Sequential substitutions in a VHH directed at an EthD domain-containing protein

The target is an EthD domain-containing protein from the leotiomyceta, a large group of fungi; the sequence used may be one domain of a longer protein.

Target sequence: MVYKVMVLAGRKDGITHDYFKSRYEQHMHLMAKLAGDAAPLKHTRWYPKHEGPDDKPVFLAGSPDSMFHDVIAEITCESEEAFGAFVQSLNTDEAKAAIAADEAGFWDRKRQSVVVIGNVEVWEGKEN

The site combines helical residues (E80, F83, G84, V87, Q88, L90, N91, K96, I99, A100, E103, R109), strand residues (Y3, V114, V116) and loop residues (T92, Q112). It offers a greasy surface around F83, V87, L90, I99 and V114, bordered by polar and charged groups, notably E80, K96, E103 and R109.

The binder is a nanobody (VHH) of 125 residues, numbered sequentially along the chain shown rather than by an antibody scheme.

Starting binder sequence: QVQLVESGGGSVQAGGSLRLSCAASGSTSSLLVMGWFRQAPGKEREGVAALVTALGRAYYADSVKGRFTVSLDNAKNTVYLQMNSLKPEDTALYYCAASKRGSLFYLSEDLYKYWGQGTQVTVSA

Computed backbone of the complex, before any changes:
Amino acid sequence: MVYKVMVLAGRKDGITHDYFKSRYEQHMHLMAKLAGDAAPLKHTRWYPKHEGPDDKPVFLAGSPDSMFHDVIAEITCESEEAFGAFVQSLNTDEAKAAIAADEAGFWDRKRQSVVVIGNVEVWEGKEN
Amino acid sequence: QVQLVESGGGSVQAGGSLRLSCAASGSTSSLLVMGWFRQAPGKEREGVAALVTALGRAYYADSVKGRFTVSLDNAKNTVYLQMNSLKPEDTALYYCAASKRGSLFYLSEDLYKYWGQGTQVTVSA
């Protein structure tokens, strides 16, 4: 069974959502390079739409107090063991230093959450 | 809120073994990760090993992989570091650390809010 993890992340003060998105996409290339064979099967990124002079998410319901992240990501690995190997690849001396240096320019680690996705349930359109 | 007390440090000849203990007390049920760091004289403190408590999964620095093992006794809220095949380069002050916040960078010092006082490990050539 595949193993899925959700990542919620946000920008440092003083940068725009678009800059964060640009840097996060570049960061994914670094992550893939460092992980090598331990890279996940899939890394999906949702960037909440932002607009206006305050660079805030476009809410259909809720408020900035309830949603302040610049990206919602899903990591898919072959197994929990494969996810463990991926995380270990990020914690080597070389990887740790490179990732920290890159994140320092855009990523606020204090806003990050990482949670295991247990079940995925899908409501699909009606079949006729 | 969380207090960490290390023990088990000492002096040993190269090739020997030591087992460090770190007893956690206070509001420990919300801890997500516990780890070990070390600082040799004149060097920056570096991550050695970490254990993600919910998963029981351990992560290690390259320099100790295969020689050190981290484990947790949930009943005693105590994390252990078994250090085998010790080298003079392992000489350092060893700190236990813990965090209630998660990240995937478990060997990064900035993750950890709670720290012990440290226990000295000295490995003679």

In the starting model, CDR3 supplies most of the contacts. Binder L104 packs against target F83 and V114, F105 against L90, I99 and R109, and Y106 against V87. The backbones of L104, Y106 and L107 hydrogen-bond to N91, that of L107 also to K96, and D110 forms a salt bridge with R109. From CDR2, R57 rests on G84, and Y59 covers G84, V87 and Q88. Structures and effects alike are computed, not measured: each effect is inferred by comparing how favourably a structure prediction model rates the interface before and after a change. Each step is compared with the template, meaning the best design up to that point.

1. Step 1 combines Y59T in CDR2 with F105Y in CDR3. Y59 lies over target G84, V87 and Q88, while F105 sits against L90, I99 and R109. The double variant comes out ahead in the prediction and becomes the template. T59 now contacts Q88 and N91. Y105 keeps the contacts of F105 and adds packing and a hydrogen bond to target E103. That bond is a plausible contributor, since tyrosine brings a hydroxyl that phenylalanine lacks, but the two substitutions are not separated here.

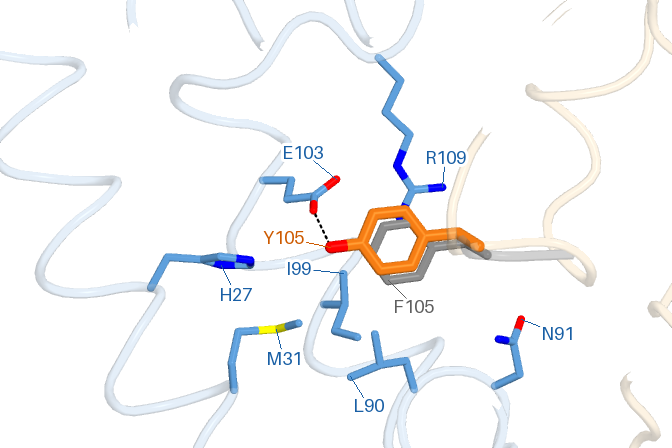
Close-up of F105Y, with the old side chain in gray, the new one in orange and target residues including L90, I99, E103 and R109 in blue. Dashes in these pictures mark polar contacts in a single prediction; the text goes by what most predictions agree on, which may be fewer bonds.

2. Step 2 pairs T59S in CDR2 with R101N in CDR3. T59 touches target Q88 and N91; the side chain of R101 hydrogen-bonds to the backbone of R109 and lies along K110. Predicted affinity falls steeply, and the template is retained. The model no longer places the binder with confidence, so there are no new contacts to interpret. Both side chains become shorter, and the loss cannot be assigned to either one.

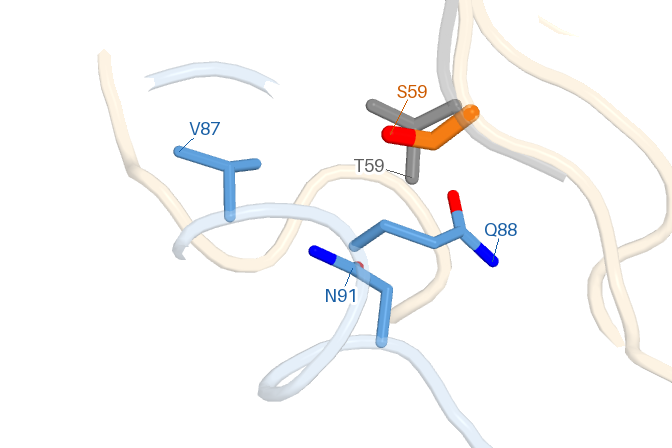
Close-up of T59S, with target residues V87, Q88 and N91.

3. Step 3 tests Y105W alone. Y105, in CDR3, packs among target L90, I99, E103 and R109 and hydrogen-bonds to E103. The substitution is predicted to weaken binding severely, so Y105 stays in the template. No reliable placement is obtained for W105. Tryptophan is the larger side chain, and this part of the surface may not have room for it.

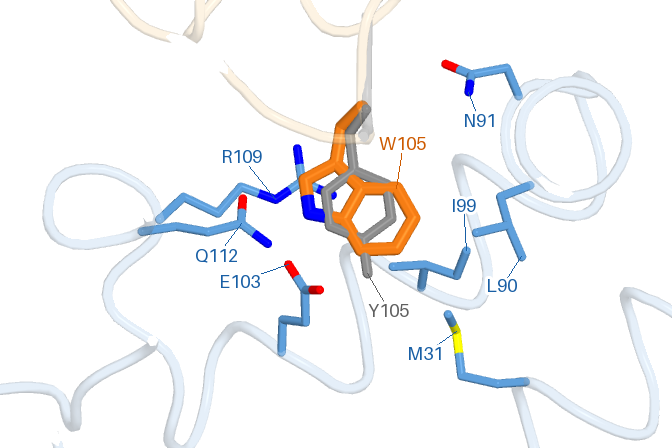
Close-up of Y105W, with target residues including L90, I99, E103 and R109.

4. Step 4 joins Y106S and D110K, both in CDR3. The Y106 side chain covers target V87 while its backbone hydrogen-bonds to N91; D110 is in a salt bridge with R109. The modelled interface deteriorates sharply, the pose becomes uncertain, and the variant is dropped. D110K replaces a negative charge with a positive one facing the positive R109, which probably causes repulsion. Y106S also removes the ring over V87, however, and the two effects remain entangled.

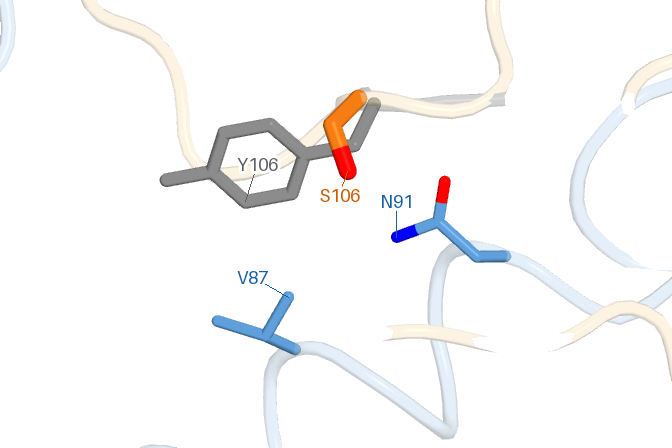
Close-up of Y106S, with the variant laid onto the earlier design's pose beside target residues V87 and N91.

5. Step 5 returns to position 101 with R101G alone. As before, the R101 side chain hydrogen-bonds to the backbone of target R109 and packs along K110. Predicted binding is improved, and R101G enters the template. G101 has no lasting target contact of its own. Elsewhere, the neighbouring G102 gains a backbone hydrogen bond to Q112, and R57 shifts from F83 to E80, where its side chain bonds to the backbone; L104 gives up its contact with L90. Glycine, having no side chain, may let this stretch of the loop settle differently against the target.

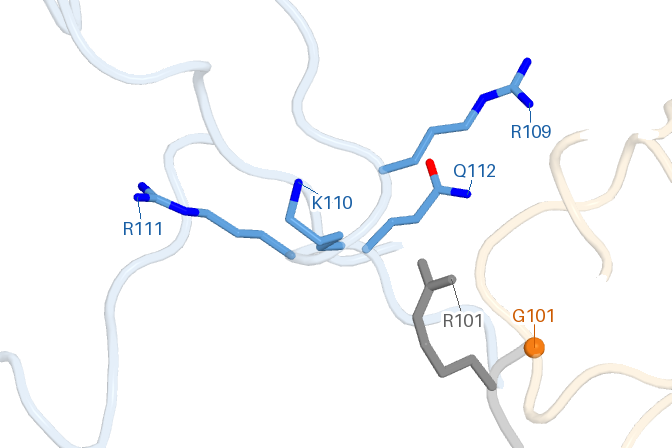
Close-up of R101G, with target residues R109, K110, R111 and Q112.

6. Step 6 makes Y105L. In the template, Y105 packs against target L90, I99, E103 and R109 and holds its hydrogen bond to E103. The modelled interface improves by a large margin, and L105 is carried forward. The leucine gives up E103 and R109 but keeps L90 and I99, and adds K96 and A100. S103 of the binder now packs on R109, while L104 leaves F83 and R57 loses its hydrogen bond to the backbone of E80. A compact aliphatic side chain probably suits the greasy surface of L90, I99 and A100 better than an aromatic ring, even at the cost of a hydrogen bond.

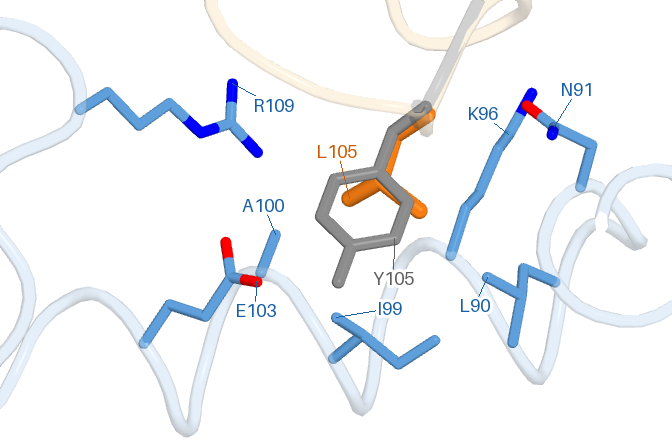
Close-up of Y105L, with target residues including L90, K96, I99, A100, E103 and R109.

7. Step 7 combines R57T in CDR2 with L105F in CDR3. R57 packs on target F83, and L105 on L90, K96, I99 and A100. The pair falls far behind in the prediction, and the template stands. T57 makes only a marginal contact with E80. F105 holds L90 and I99 and picks up R109, but loses K96 and A100, while L104 regains F83. The aromatic ring may again fit less well than leucine, although the shortened side chain at position 57 could also contribute.

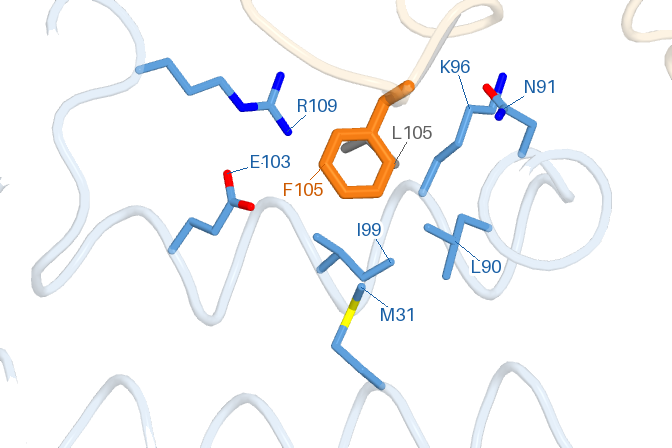
Close-up of L105F, with target residues including L90, K96, I99 and R109.

8. Step 8 is Y106E. The Y106 ring lies on target V87, and its backbone hydrogen-bonds to N91. Predicted binding is reduced, clearly though not drastically, and Y106 is kept. E106 preserves the backbone hydrogen bond but loses V87; L104 gains F83, and L105 lets go of L90. A likely reason is that a charged side chain is a poor partner for the hydrophobic V87.

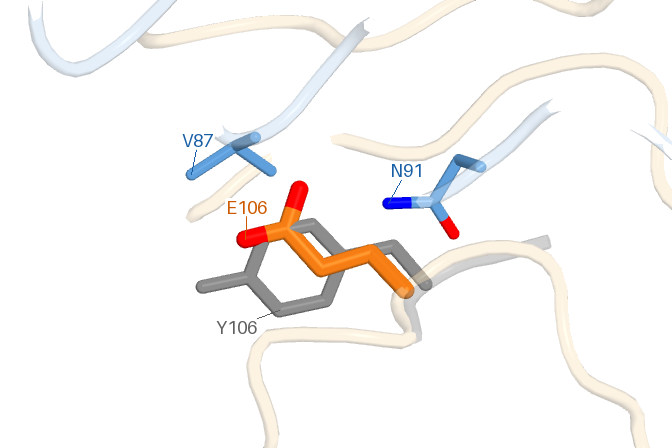
Close-up of Y106E, with target residues V87 and N91.

9. Step 9 introduces G102L and L107Y into CDR3. The backbone of G102 hydrogen-bonds to target Q112; the backbone of L107 does so to N91 and K96, and its side chain packs on N91. The double variant is predicted to weaken binding greatly and is not adopted. The model gives no dependable pose. Both substitutions add bulk where the backbone lies close to the target, which may disturb those hydrogen bonds, but the contribution of each is unknown.

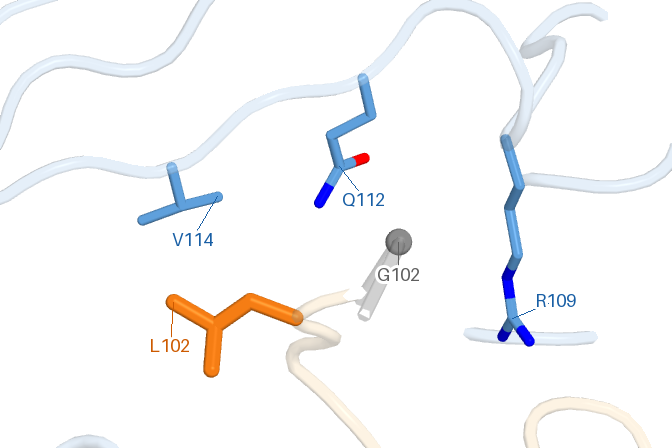
Close-up of G102L, with the variant laid onto the earlier design's pose beside target residues R109, Q112 and V114.

10. Step 10 is L104Y. L104 packs on target V114, and its backbone hydrogen-bonds to N91. Predicted affinity drops heavily, so L104 remains. Y104 actually touches more of the target, reaching M31, V87, L90 and V114 with the backbone hydrogen bond intact. Its neighbour L105, however, loses K96 and A100. The larger ring may gain its own contacts by pushing L105 out of a favourable position.

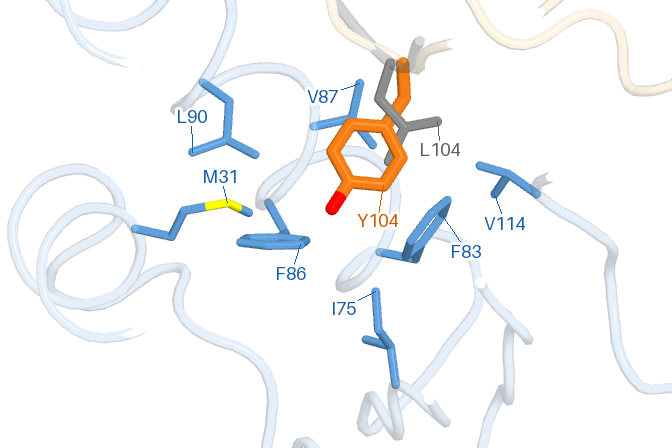
Close-up of L104Y, with target residues including M31, V87, L90 and V114.

11. Step 11 changes three positions, R57V in CDR2 with S103Y and Y106L in CDR3. R57 packs on target F83, S103 on R109, and Y106 on V87 with a backbone hydrogen bond to N91. The triple variant lands far behind the template and is set aside. V57 moves to V87, Y103 packs on E103, R109 and Q112 and hydrogen-bonds to E103, and L106 reproduces both contacts of Y106. Binder D62 also comes near target D93, a like charge, but E46 moves away from the same residue. On contacts alone the result is unexplained, and no single substitution can be blamed.

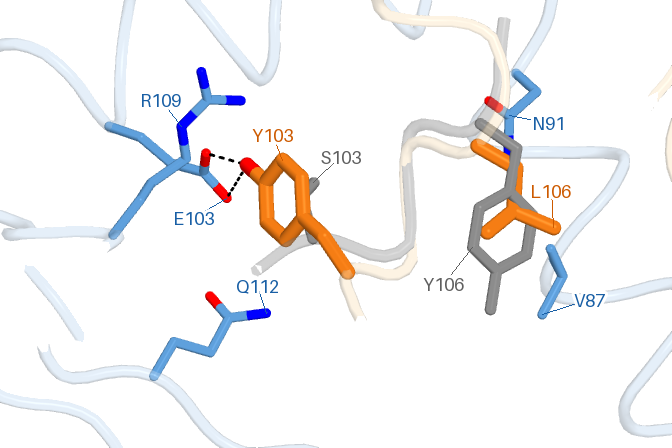
Close-up of S103Y and Y106L, with target residues V87, N91, E103, R109 and Q112.

12. Step 12 places a lysine at position 108 of CDR3, S108K. S108 makes only a glancing approach to target N91 and K96. The modelled interface deteriorates markedly, with no trustworthy placement, and S108 is retained. The new positive charge would arrive close to the positive K96, so repulsion is a reasonable explanation, with the added length a possible further burden.

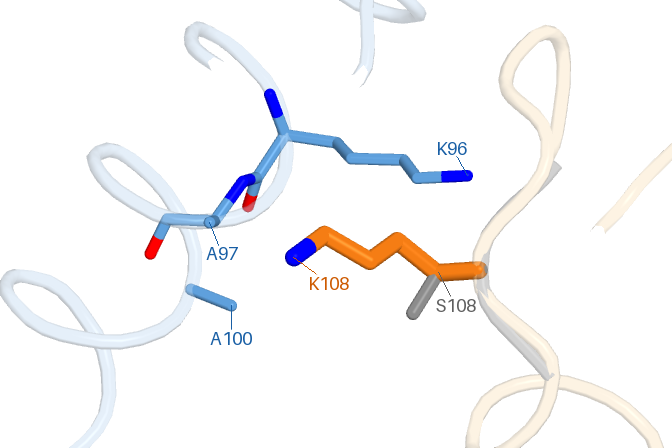
Close-up of S108K, with the variant laid onto the earlier design's pose beside target residues K96, A97 and A100.

13. Step 13 is D110N, a near match in size that removes the charge. D110 forms the salt bridge with target R109. The variant comes out behind in the prediction, by a plain but not extreme margin, and D110 is kept. N110 has no stable contact with the target; L104 gains F83, and L105 loses A100. The simplest inference is that a neutral side chain cannot replace the ionic pairing with R109.

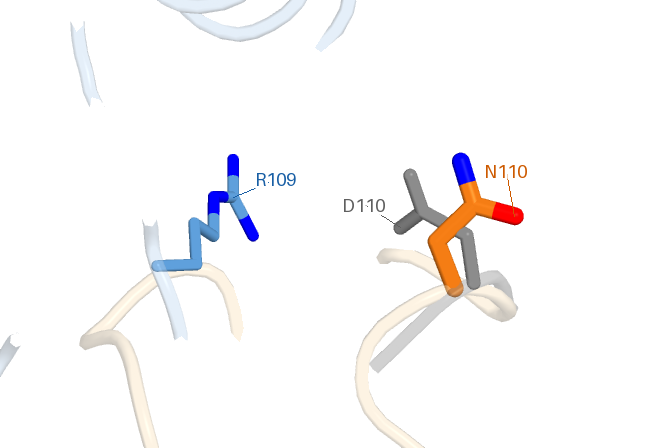
Close-up of D110N, with target residue R109.

14. Step 14 alters three positions at once: L32I in CDR1, T53V in CDR2 and K100S in CDR3. None of the three original side chains has a lasting contact with the target. The combination is predicted to strengthen binding, and all three substitutions join the template. The new residues do not touch the target either, so the contacts do not explain the gain. An indirect effect within the nanobody is possible, but nothing here shows which substitution matters.

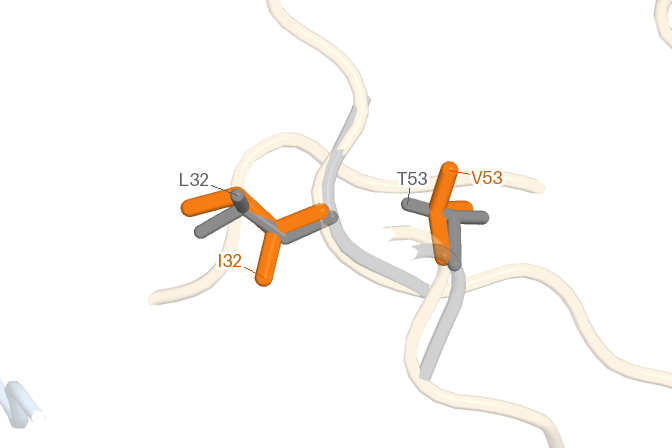
Close-up of L32I and T53V, with no target residue close enough to be drawn.

15. Step 15 rebuilds three adjoining CDR3 contacts with L104S, Y106W and L107I. L104 packs on target V114, Y106 on V87 and L107 on N91, and all three backbones hydrogen-bond to N91, that of L107 also to K96. Predicted binding is reduced drastically, the pose is no longer reliable, and the template is unchanged. Serine is smaller and more polar than leucine and probably serves V114 poorly, but the three substitutions cannot be disentangled.

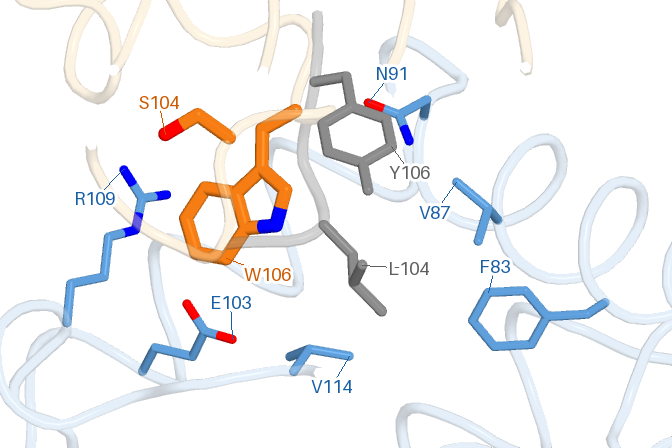
Close-up of Y106W and L104S, with the variant laid onto the earlier design's pose beside target residues including F83, V87, N91 and V114.

16. Step 16 makes L105F on its own. L105 packs on target L90, K96, I99 and A100. Predicted affinity falls by a wide margin, and leucine stays. F105 keeps L90 and I99 and adds R109, but gives up K96 and A100, while L104 gains F83. This matches the contact pattern of step 7, now without any change at R57, so the phenylalanine is enough by itself to cause a large predicted loss. The likely reason is the shape and size of the ring compared with leucine.

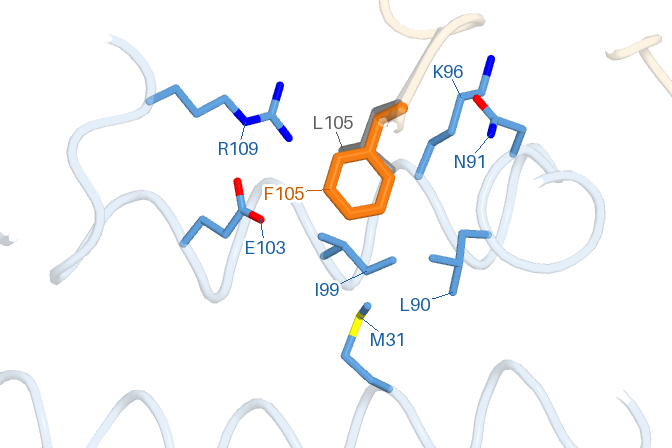
Close-up of L105F, with target residues including L90, K96, I99 and R109.

The best design is therefore the template left by step 14. It differs from the starting binder by L32I, T53V, Y59T, K100S, R101G and F105L, and its predicted improvement over that start is large.

Final binder sequence: QVQLVESGGGSVQAGGSLRLSCAASGSTSSLIVMGWFRQAPGKEREGVAALVVALGRATYADSVKGRFTVSLDNAKNTVYLQMNSLKPEDTALYYCAASSGGSLLYLSEDLYKYWGQGTQVTVSA

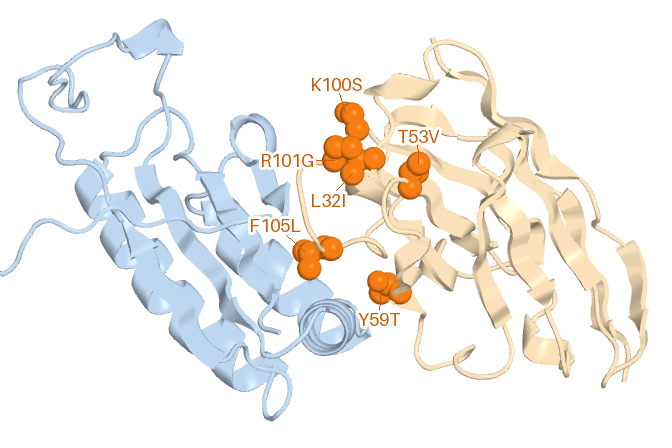
The whole final complex, with the target in pale blue, the binder in pale orange and the side chains that differ from the start as orange spheres.

The model of this design is confident, though whether it binds in reality is unknown. The predictions favor a binder whose CDR3 lies along the target helices and presents leucine at position 105 to L90, K96, I99 and A100. Phenylalanine there costs much of the predicted affinity, and tryptophan fared badly when tested against tyrosine. Next to it, L104 is best left as a leucine against V114, since tyrosine gains contacts yet loses overall. Position 106 appears to want an uncharged side chain that can cover V87; tyrosine is the best supported, because leucine, serine and tryptophan were tried only in combinations. An acid at position 110 is favored opposite R109: removing its charge lowers predicted binding, and reversing it, alongside Y106S, went worse.

Small residues are favored at the edges of this loop. Glycine at 101 outperforms arginine, and serine at 108 is much preferred to a lysine near K96. G102 and L107 contribute backbone hydrogen bonds to Q112, N91 and K96 and are probably best left alone, although they were changed only together or with other residues. In CDR2, T59 meets Q88 and N91, and R57 forms a salt bridge with E80 in the final model; the case for keeping each is suggestive, as neither was varied alone. Overall, the predictions advise against added bulk along CDR3, positive charge near K96 or R109, and judging a substitution by how many contacts it gains.